# Mutational Analysis of a Nanobody Designed Against a Bacterial Nucleotidyltransferase Domain-Containing Protein

The target was a bacterial nucleotidyltransferase domain-containing protein.

Target sequence: MKIHGATKTELNKILKRVIDAYQPEKIILFGSYAYGKPDSDSDLDLLIIKKTSDRFIDRWINIRQIVSDPKRSIPFDPIVLTPEEIEERLAMGDQFVEEIIKKGEVLYAA

Starting nanobody, numbered sequentially along the chain: EVQLVESGGGLVQAGESLRLSCAASGSVFRIYEWGWYRQPPGKQREGVAAIFRYGFIEYAESVKGRFAISKANAKNTVYLQMNSLRPEDTAVYYCKVLKGDYDYWGQGTQVTVSS

Predicted complex (target, then binder):
């Protein structure tokens, strides 16, 4: 993990809100803060795994509303997938999802 | 801060295809979602297709299998390939982006499908 100081504090706030309000199965950190080279323009990239029948766009909107914070200094862009969607993409050879599962850092598991 | 210009609309016959383009200019920093919406004559604007960061895509049920959204990152351009067009697809088609926490809209392009 390449997260320190104020960025870690903001991550912990996001995690608490998501866990408390959304109750996901797992949260995985990916991208530059997990295994890349973060800079001042880097997003905080989270994969949230949740059993749900909601449409992708509705999950995405819901998470953005749950973690809405006008004082947050780091950009946040969540991805919310179901366990079934993860399995489907891995079976299809989706390199993006494969990288997250292989190299990502599990921040929360129910 | 970001300006969107739609193009590719026009008059076509039912069963034909059309490809819409939406080019973004200005600041494209932190665009998280690109979407196509349409407003049929006398009806409310409705969502058609959206593409998110990393290529996740969603379609309205009425267009699944006929329309395809794609994005050319190097050109800051999103496309809507519309196949097997029907008269009920007639509408003004709008491009929208979510940049940061705000939506930005293009001016729209007319698509008319004659029977």
């Amino acid at each position: 993990m390449k997260i320190h100081g104020a960025t870690k504090t903001e991550l912990n706030k996001i995690l608490k809100r998501v866990i408390d309000a959304y109750q996901p199965e797992k949260i995985i950190l990916f991208g530059s803060y997990a295994y890349g080279k973060p800079d001042s323009d880097s997003d905080l990239d989270l994969l949230i795994i949740k059993k749900t029948s909601d449409r992708f766009i509705d999950r995405w909107i819901n998470i953005r509303q749950i973690v809405s914070d006008p004082k947050r200094s780091i950009p946040f862009d969540p991805i919310v997938l179901t366990p079934e969607e993860i399995e489907e993409r891995l079976a299809m050879g989706d390199q993006f999802v494969e990288e997250i599962i292989k190299k990502g850092e599990v921040l929360y598991a129910a | 801060e970001v300006q969107l210009v739609e193009s590719g609309g026009g008059l076509v016959q039912a069963g034909e295809s059309l490809r819409l383009s939406c080019a973004a200019s200005g600041s494209v920093f932190r665009i998280y979602e690109w979407g196509w919406y349409r407003q049929p004559p006398g009806k409310q604007r409705e969502g058609v297709a959206a593409i998110f960061r990393y290529g996740f895509i969603e379609y309205a049920e009425s267009v699944k299998g006929r329309f395809a959204i794609s994005k050319a990152n190097a050109k800051n351009t999103v496309y809507l390939q519309m196949n097997s067009l029907r008269p009920e697809d007639t509408a003004v088609y709008y491009c929208k982006v979510l940049k940061g926490d705000y939506d930005y809209w293009g001016q729209g392009t007319q698509v008319t499908v004659s029977s």

All structures and binding effects described here were computed, and none was measured.

## Round 1: Phe29 to Trp

The starting design served as the first reference. Its Phe29, in CDR1, rested against target Asp41 and was mutated to Trp. The mutation made the nanobody a poorer predicted binder. No reliable complex emerged, so the cause remained uncertain, although the larger ring may have fitted badly against this target loop.

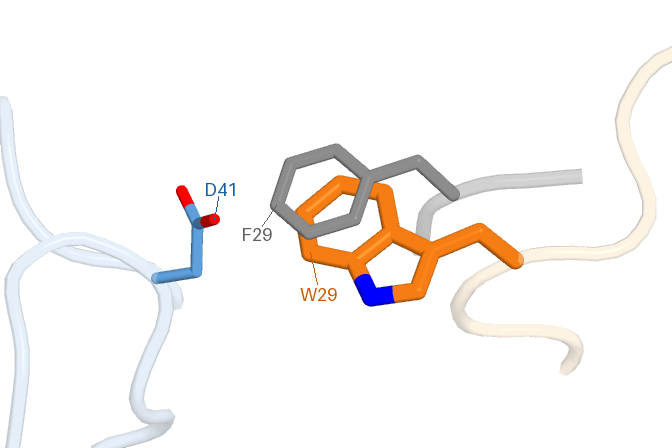
Phe29 to Trp near target Asp41, with the old side chain gray, the new one orange and target residues blue. These views use one predicted model apiece and draw its polar contacts as dashes; some don't hold up in repeat predictions, and the text doesn't count them.

## Round 2: Phe56 to Trp

Binder Phe56, in CDR2, lay against a largely hydrophobic patch formed by target Phe56, Ile79, Leu81, Arg89 and Phe96. Should it become Trp, the prediction indicated, recognition would deteriorate. The mutant could not be placed with confidence, perhaps because the site had little room for an indole.

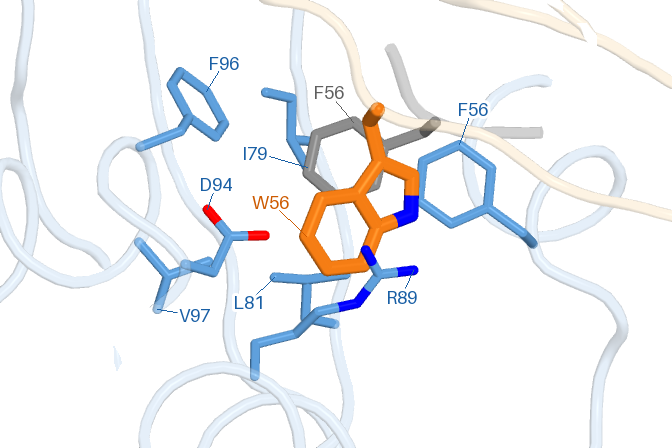
Binder Phe56 to Trp, with target Phe56, Ile79, Leu81, Arg89 and Phe96.

## Round 3: Phe56 to Val

The same binder phenylalanine was next shortened to Val. Following this mutation, the nanobody was predicted to bind more weakly than the reference. Its placement was again uncertain. Valine is hydrophobic, but probably reached too little of the patch.

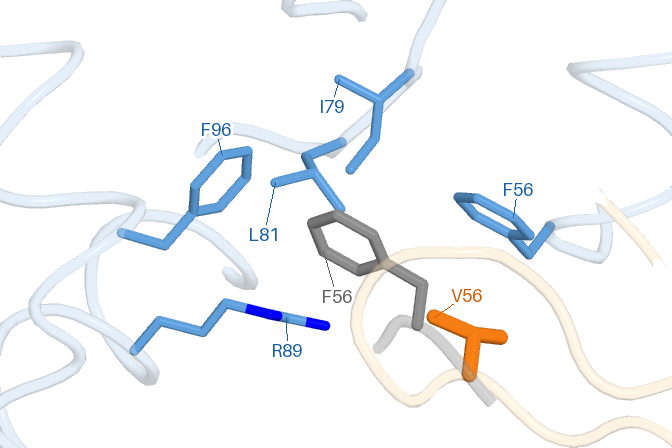
Binder Phe56 to Val, with target Phe56, Ile79, Leu81, Arg89 and Phe96.

## Round 4: Tyr32 to Asn

Tyr32, in CDR1, lay against target Asp43 and Asp77. When Asn was introduced, the modelled complex was weaker. No dependable binding mode was found, but a short amide plausibly could not replace the broad surface of the ring.

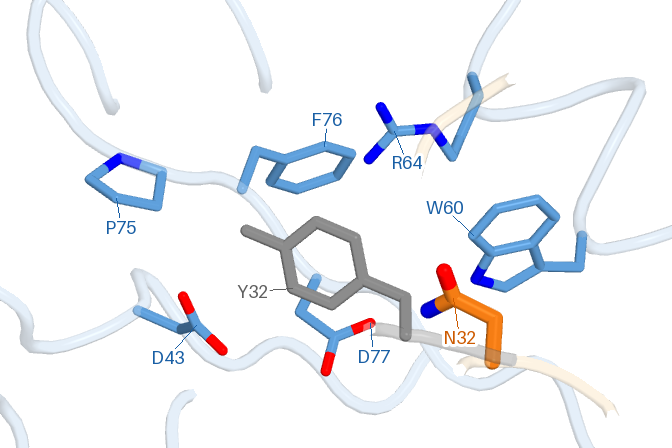
Tyr32 to Asn, with target residues including Asp43 and Asp77.

## Round 5: Phe52 to Asn

Phe52, in CDR2, contacted the helical target residues Phe56, Ile57 and Trp60. Its mutation to Asn gave a looser predicted binder than the reference. The geometry was unresolved, though a small polar group would be expected to suit this nonpolar surface poorly.

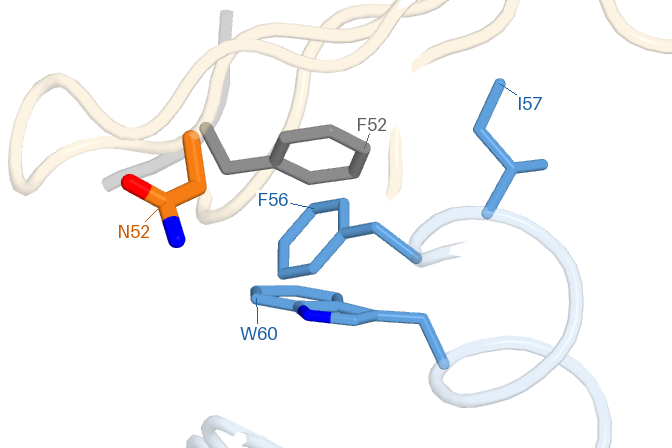
Phe52 to Asn, with target Phe56, Ile57 and Trp60.

## Round 6: Phe56 to Asn

Binder Phe56, on the patch around target Ile79 and Leu81, was replaced with Asn. This made the nanobody bind worse in the prediction. No trustworthy structure resulted, but the loss of both bulk and hydrophobicity was a likely cause.

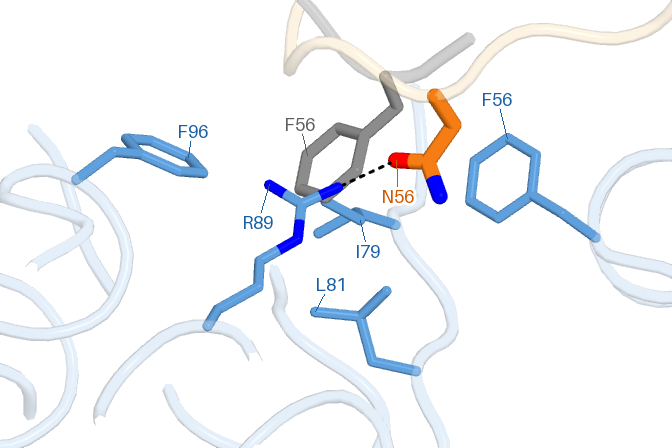
Binder Phe56 to Asn, with target Phe56, Ile79, Leu81, Arg89 and Phe96.

## Round 7: Glu58 to Asp

Glu58, in CDR2, touched target Arg55 and Ile57, formed a salt bridge with Arg55 and hydrogen-bonded to the backbone of target Phe56 and Ile57. Were it shortened to Asp, recognition was predicted to improve greatly, and this mutant became the reference.

Asp58 lost the hydrogen bond to Ile57, kept the other interactions and added packing against target Phe56. The shorter, less flexible side chain may have let the surfaces sit closer, although the contacts did not fully explain so large a gain.

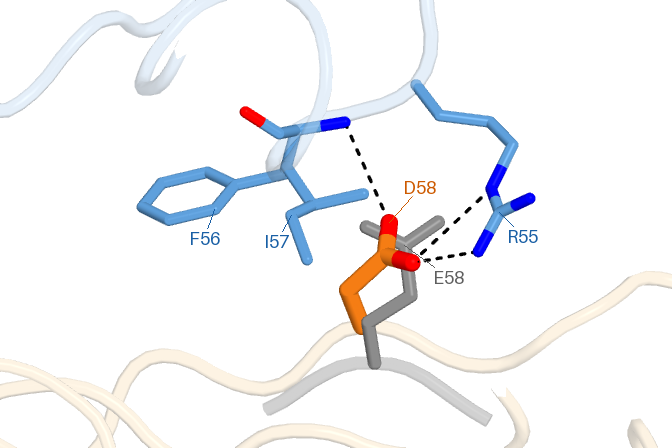
Glu58 to Asp, with target Arg55, Phe56 and Ile57.

## Round 8: Asp58 to Trp

The new Asp58, paired with target Arg55 and the backbone of target Phe56, was mutated to Trp. Afterwards, predicted binding was far weaker, and Asp58 was retained. The mutant had no convincing placement. An indole can neither form the salt bridge nor accept hydrogen bonds as a carboxylate does, and its bulk may have added to the penalty.

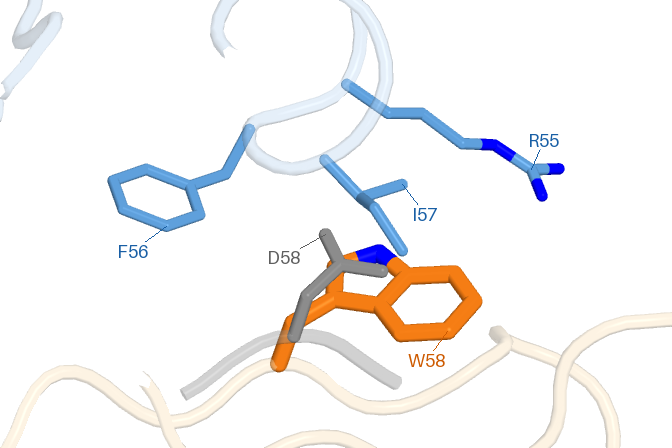
Asp58 to Trp, with target Arg55, Phe56 and Ile57.

## Round 9: Asp101 to Asn

Asp101, in CDR3, had formed a salt bridge with target Arg64 in the starting design but only grazed it in the reference. When Asn was introduced, the modelled complex was about as tight, and the mutation was not kept. Asn101 made similarly marginal contact, suggesting that the charge contributed little here.

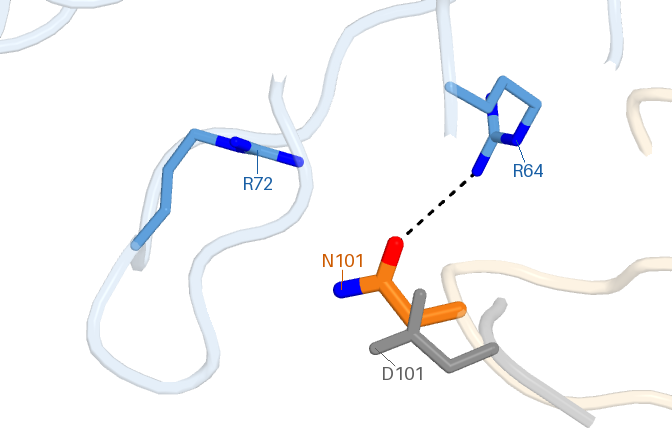
Asp101 to Asn, with target Arg64 and Arg72.

## Round 10: Glu33 to Met

Glu33, in CDR1, leaned on target Trp60. Its mutation to Met produced a tighter predicted binder, which became the reference. Met33 touched the same residue, so the gain probably came from chemistry: a nonpolar thioether suits an indole ring and avoids the cost of stripping water from a carboxylate.

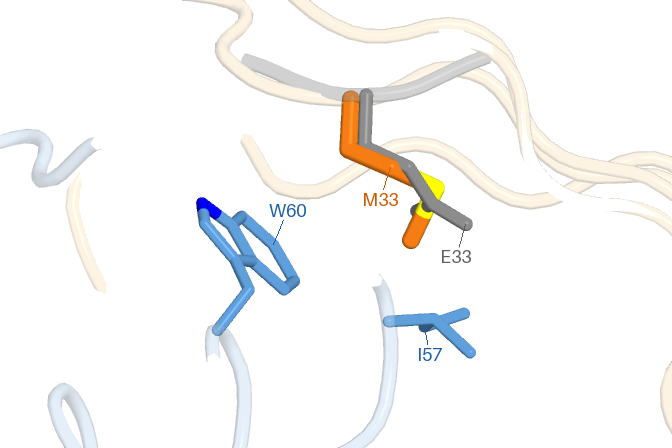
Glu33 to Met, with target Ile57 and Trp60.

## Round 11: Phe52 to Val

Phe52, still against target Phe56, Ile57 and Trp60, was mutated to Val. The change made predicted binding worse. Val52 no longer reached Ile57, while binder Ala50 met that residue and binder Tyr32 met Trp60. Salt bridges from binder Arg53 to target Asp45 and from binder Asp101 to target Arg64 disappeared. The interface appeared to have shifted around the smaller side chain without compensating for it.

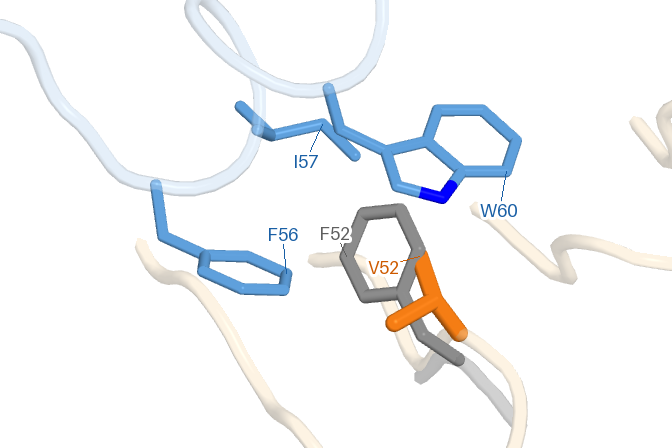
Phe52 to Val, with target Phe56, Ile57 and Trp60.

## Round 12: Phe52 to Gly

Mutating Phe52 to Gly removed the side chain facing this target helix altogether. Recognition was predicted to deteriorate sharply. Gly52 held no stable contact with the target, although binder Tyr32 gained one with target Phe76. The larger penalty than with Val was consistent with lost hydrophobic packing, and perhaps with added backbone flexibility.

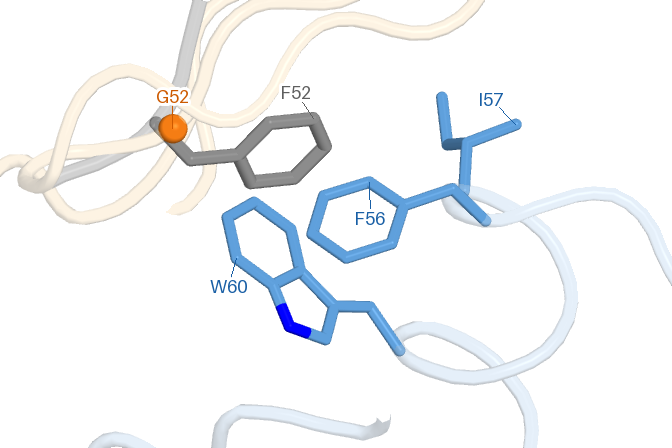
Phe52 to Gly, with target Phe56, Ile57 and Trp60.

## Round 13: Tyr54 to Phe

Tyr54, in CDR2, sat against target Phe30, Ile79 and Phe96 and hydrogen-bonded to target Asp45. Following its mutation to Phe, the nanobody was predicted to bind more strongly, and the mutant became the reference.

Phe54 kept the packing without the hydrogen bond. Binder Arg53 gained a hydrogen bond to the backbone of target Asp77, while binder Arg30 lost a salt bridge with target Asp43. In these hydrophobic surroundings, burying the hydroxyl may have cost more than its bond repaid.

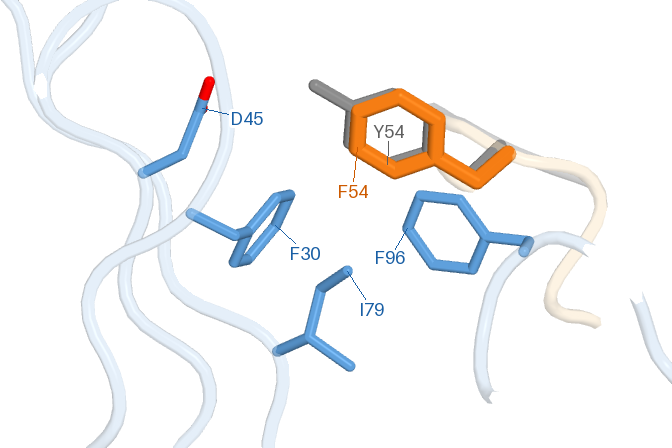
Tyr54 to Phe, with target Phe30, Asp45, Ile79 and Phe96.

## Round 14: Phe56 to Asp

Binder Phe56 still touched target Phe56, Ile79, Leu81, Arg89 and Phe96. When Asp took its place, the computed complex was weaker. Asp56 formed a salt bridge with Arg89 but packed only against target Phe56. Binder Arg30 regained its salt bridge, and binder Arg53 lost its backbone hydrogen bond. The ion pairs apparently could not make up for uncovering the hydrophobic patch.

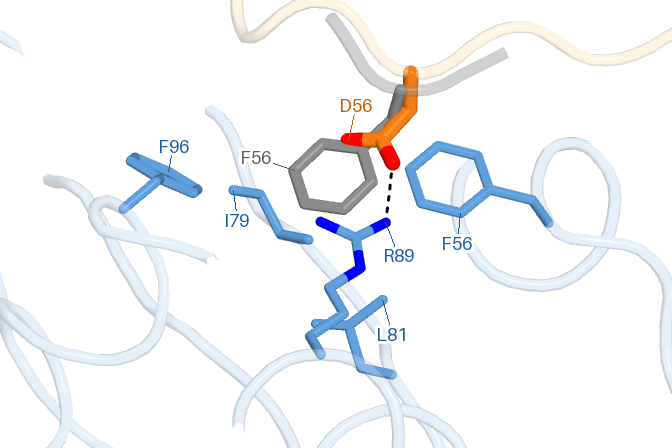
Binder Phe56 to Asp, with target Phe56, Ile79, Leu81, Arg89 and Phe96.

## Round 15: Tyr32 to Ala

Tyr32 contacted target Asp43 and Asp77 and, in this reference, also hydrogen-bonded to Asp43. Its mutation to Ala yielded a looser predicted binder. Ala32 merely brushed target Trp60 and Asp77. Binder Arg30 replaced binder Phe29 against target Asp41, binder Arg53 gained contact with Asp43, and binder Asp101 lost a salt bridge with target Arg72. As with Asn, the residue was probably too short to do the work of the tyrosine.

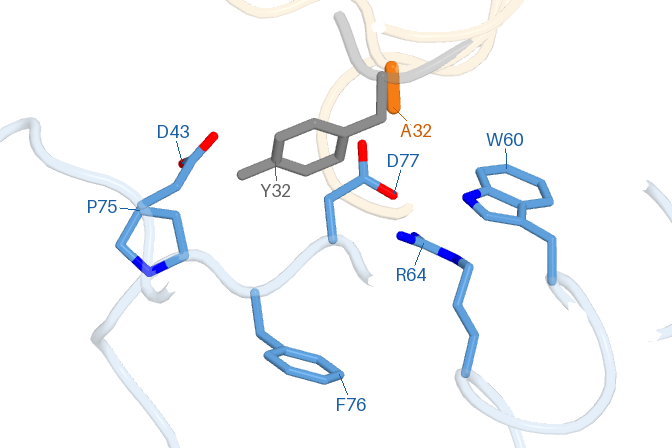
Tyr32 to Ala, with target residues including Asp43, Trp60 and Asp77.

## Round 16: Phe52 to Trp

Phe52, facing target Phe56, Ile57 and Trp60, was enlarged to Trp. This made the nanobody a far worse predicted binder, and the reference stood. No reliable complex was obtained. Since smaller residues had also fared worse, the site seemed closely matched to a phenyl ring.

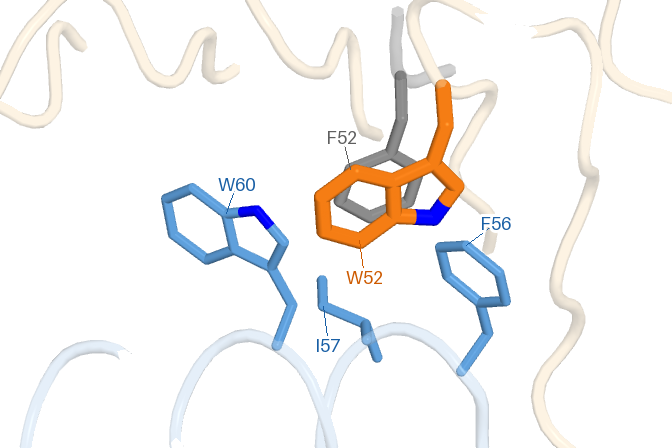
Phe52 to Trp, with target Phe56, Ile57 and Trp60.

## What the predictions favored at this target

The best design carried Glu58 to Asp, Glu33 to Met and Tyr54 to Phe. It had a confidently modelled interface and was predicted to bind far better than the starting nanobody.

Final sequence: EVQLVESGGGLVQAGESLRLSCAASGSVFRIYMWGWYRQPPGKQREGVAAIFRFGFIDYAESVKGRFAISKANAKNTVYLQMNSLRPEDTAVYYCKVLKGDYDYWGQGTQVTVSS

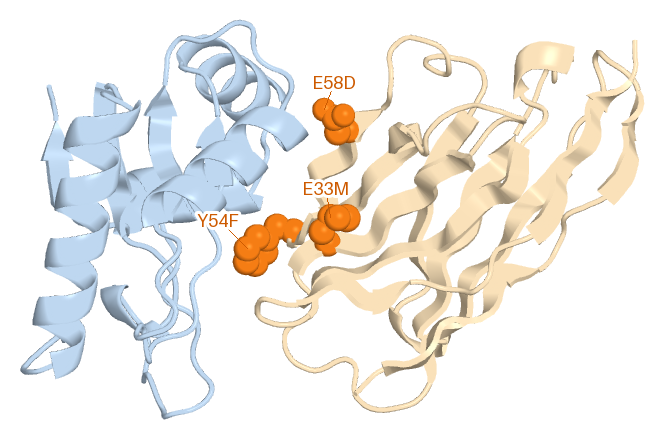
The final complex, with the target pale blue, the binder pale orange and the mutated side chains as orange spheres.

The predictions favored a hydrophobic core centered on CDR2: binder Phe52 against the target helix bearing Trp60, Phe54 against target Phe30, Ile79 and Phe96, and binder Phe56 on the patch around target Leu81. Beside it, target Trp60 preferred Met to Glu at binder position 33.

Around this core, they favored a short acid at binder position 58, paired with target Arg55 and the nearby backbone, and Tyr32 against target Asp43 and Asp77. Binder Arg53 bridged target Asp45 and Asp77 but was never varied. The charge of binder Asp101 seemed dispensable when tested, although it paired with target Arg64 and Arg72 in the final model.

The changes to avoid, by these predictions, were Trp at binder positions 29, 52, 56 or 58, small residues at position 32, and small or polar residues at 52 or 56, even where they offered a new salt bridge.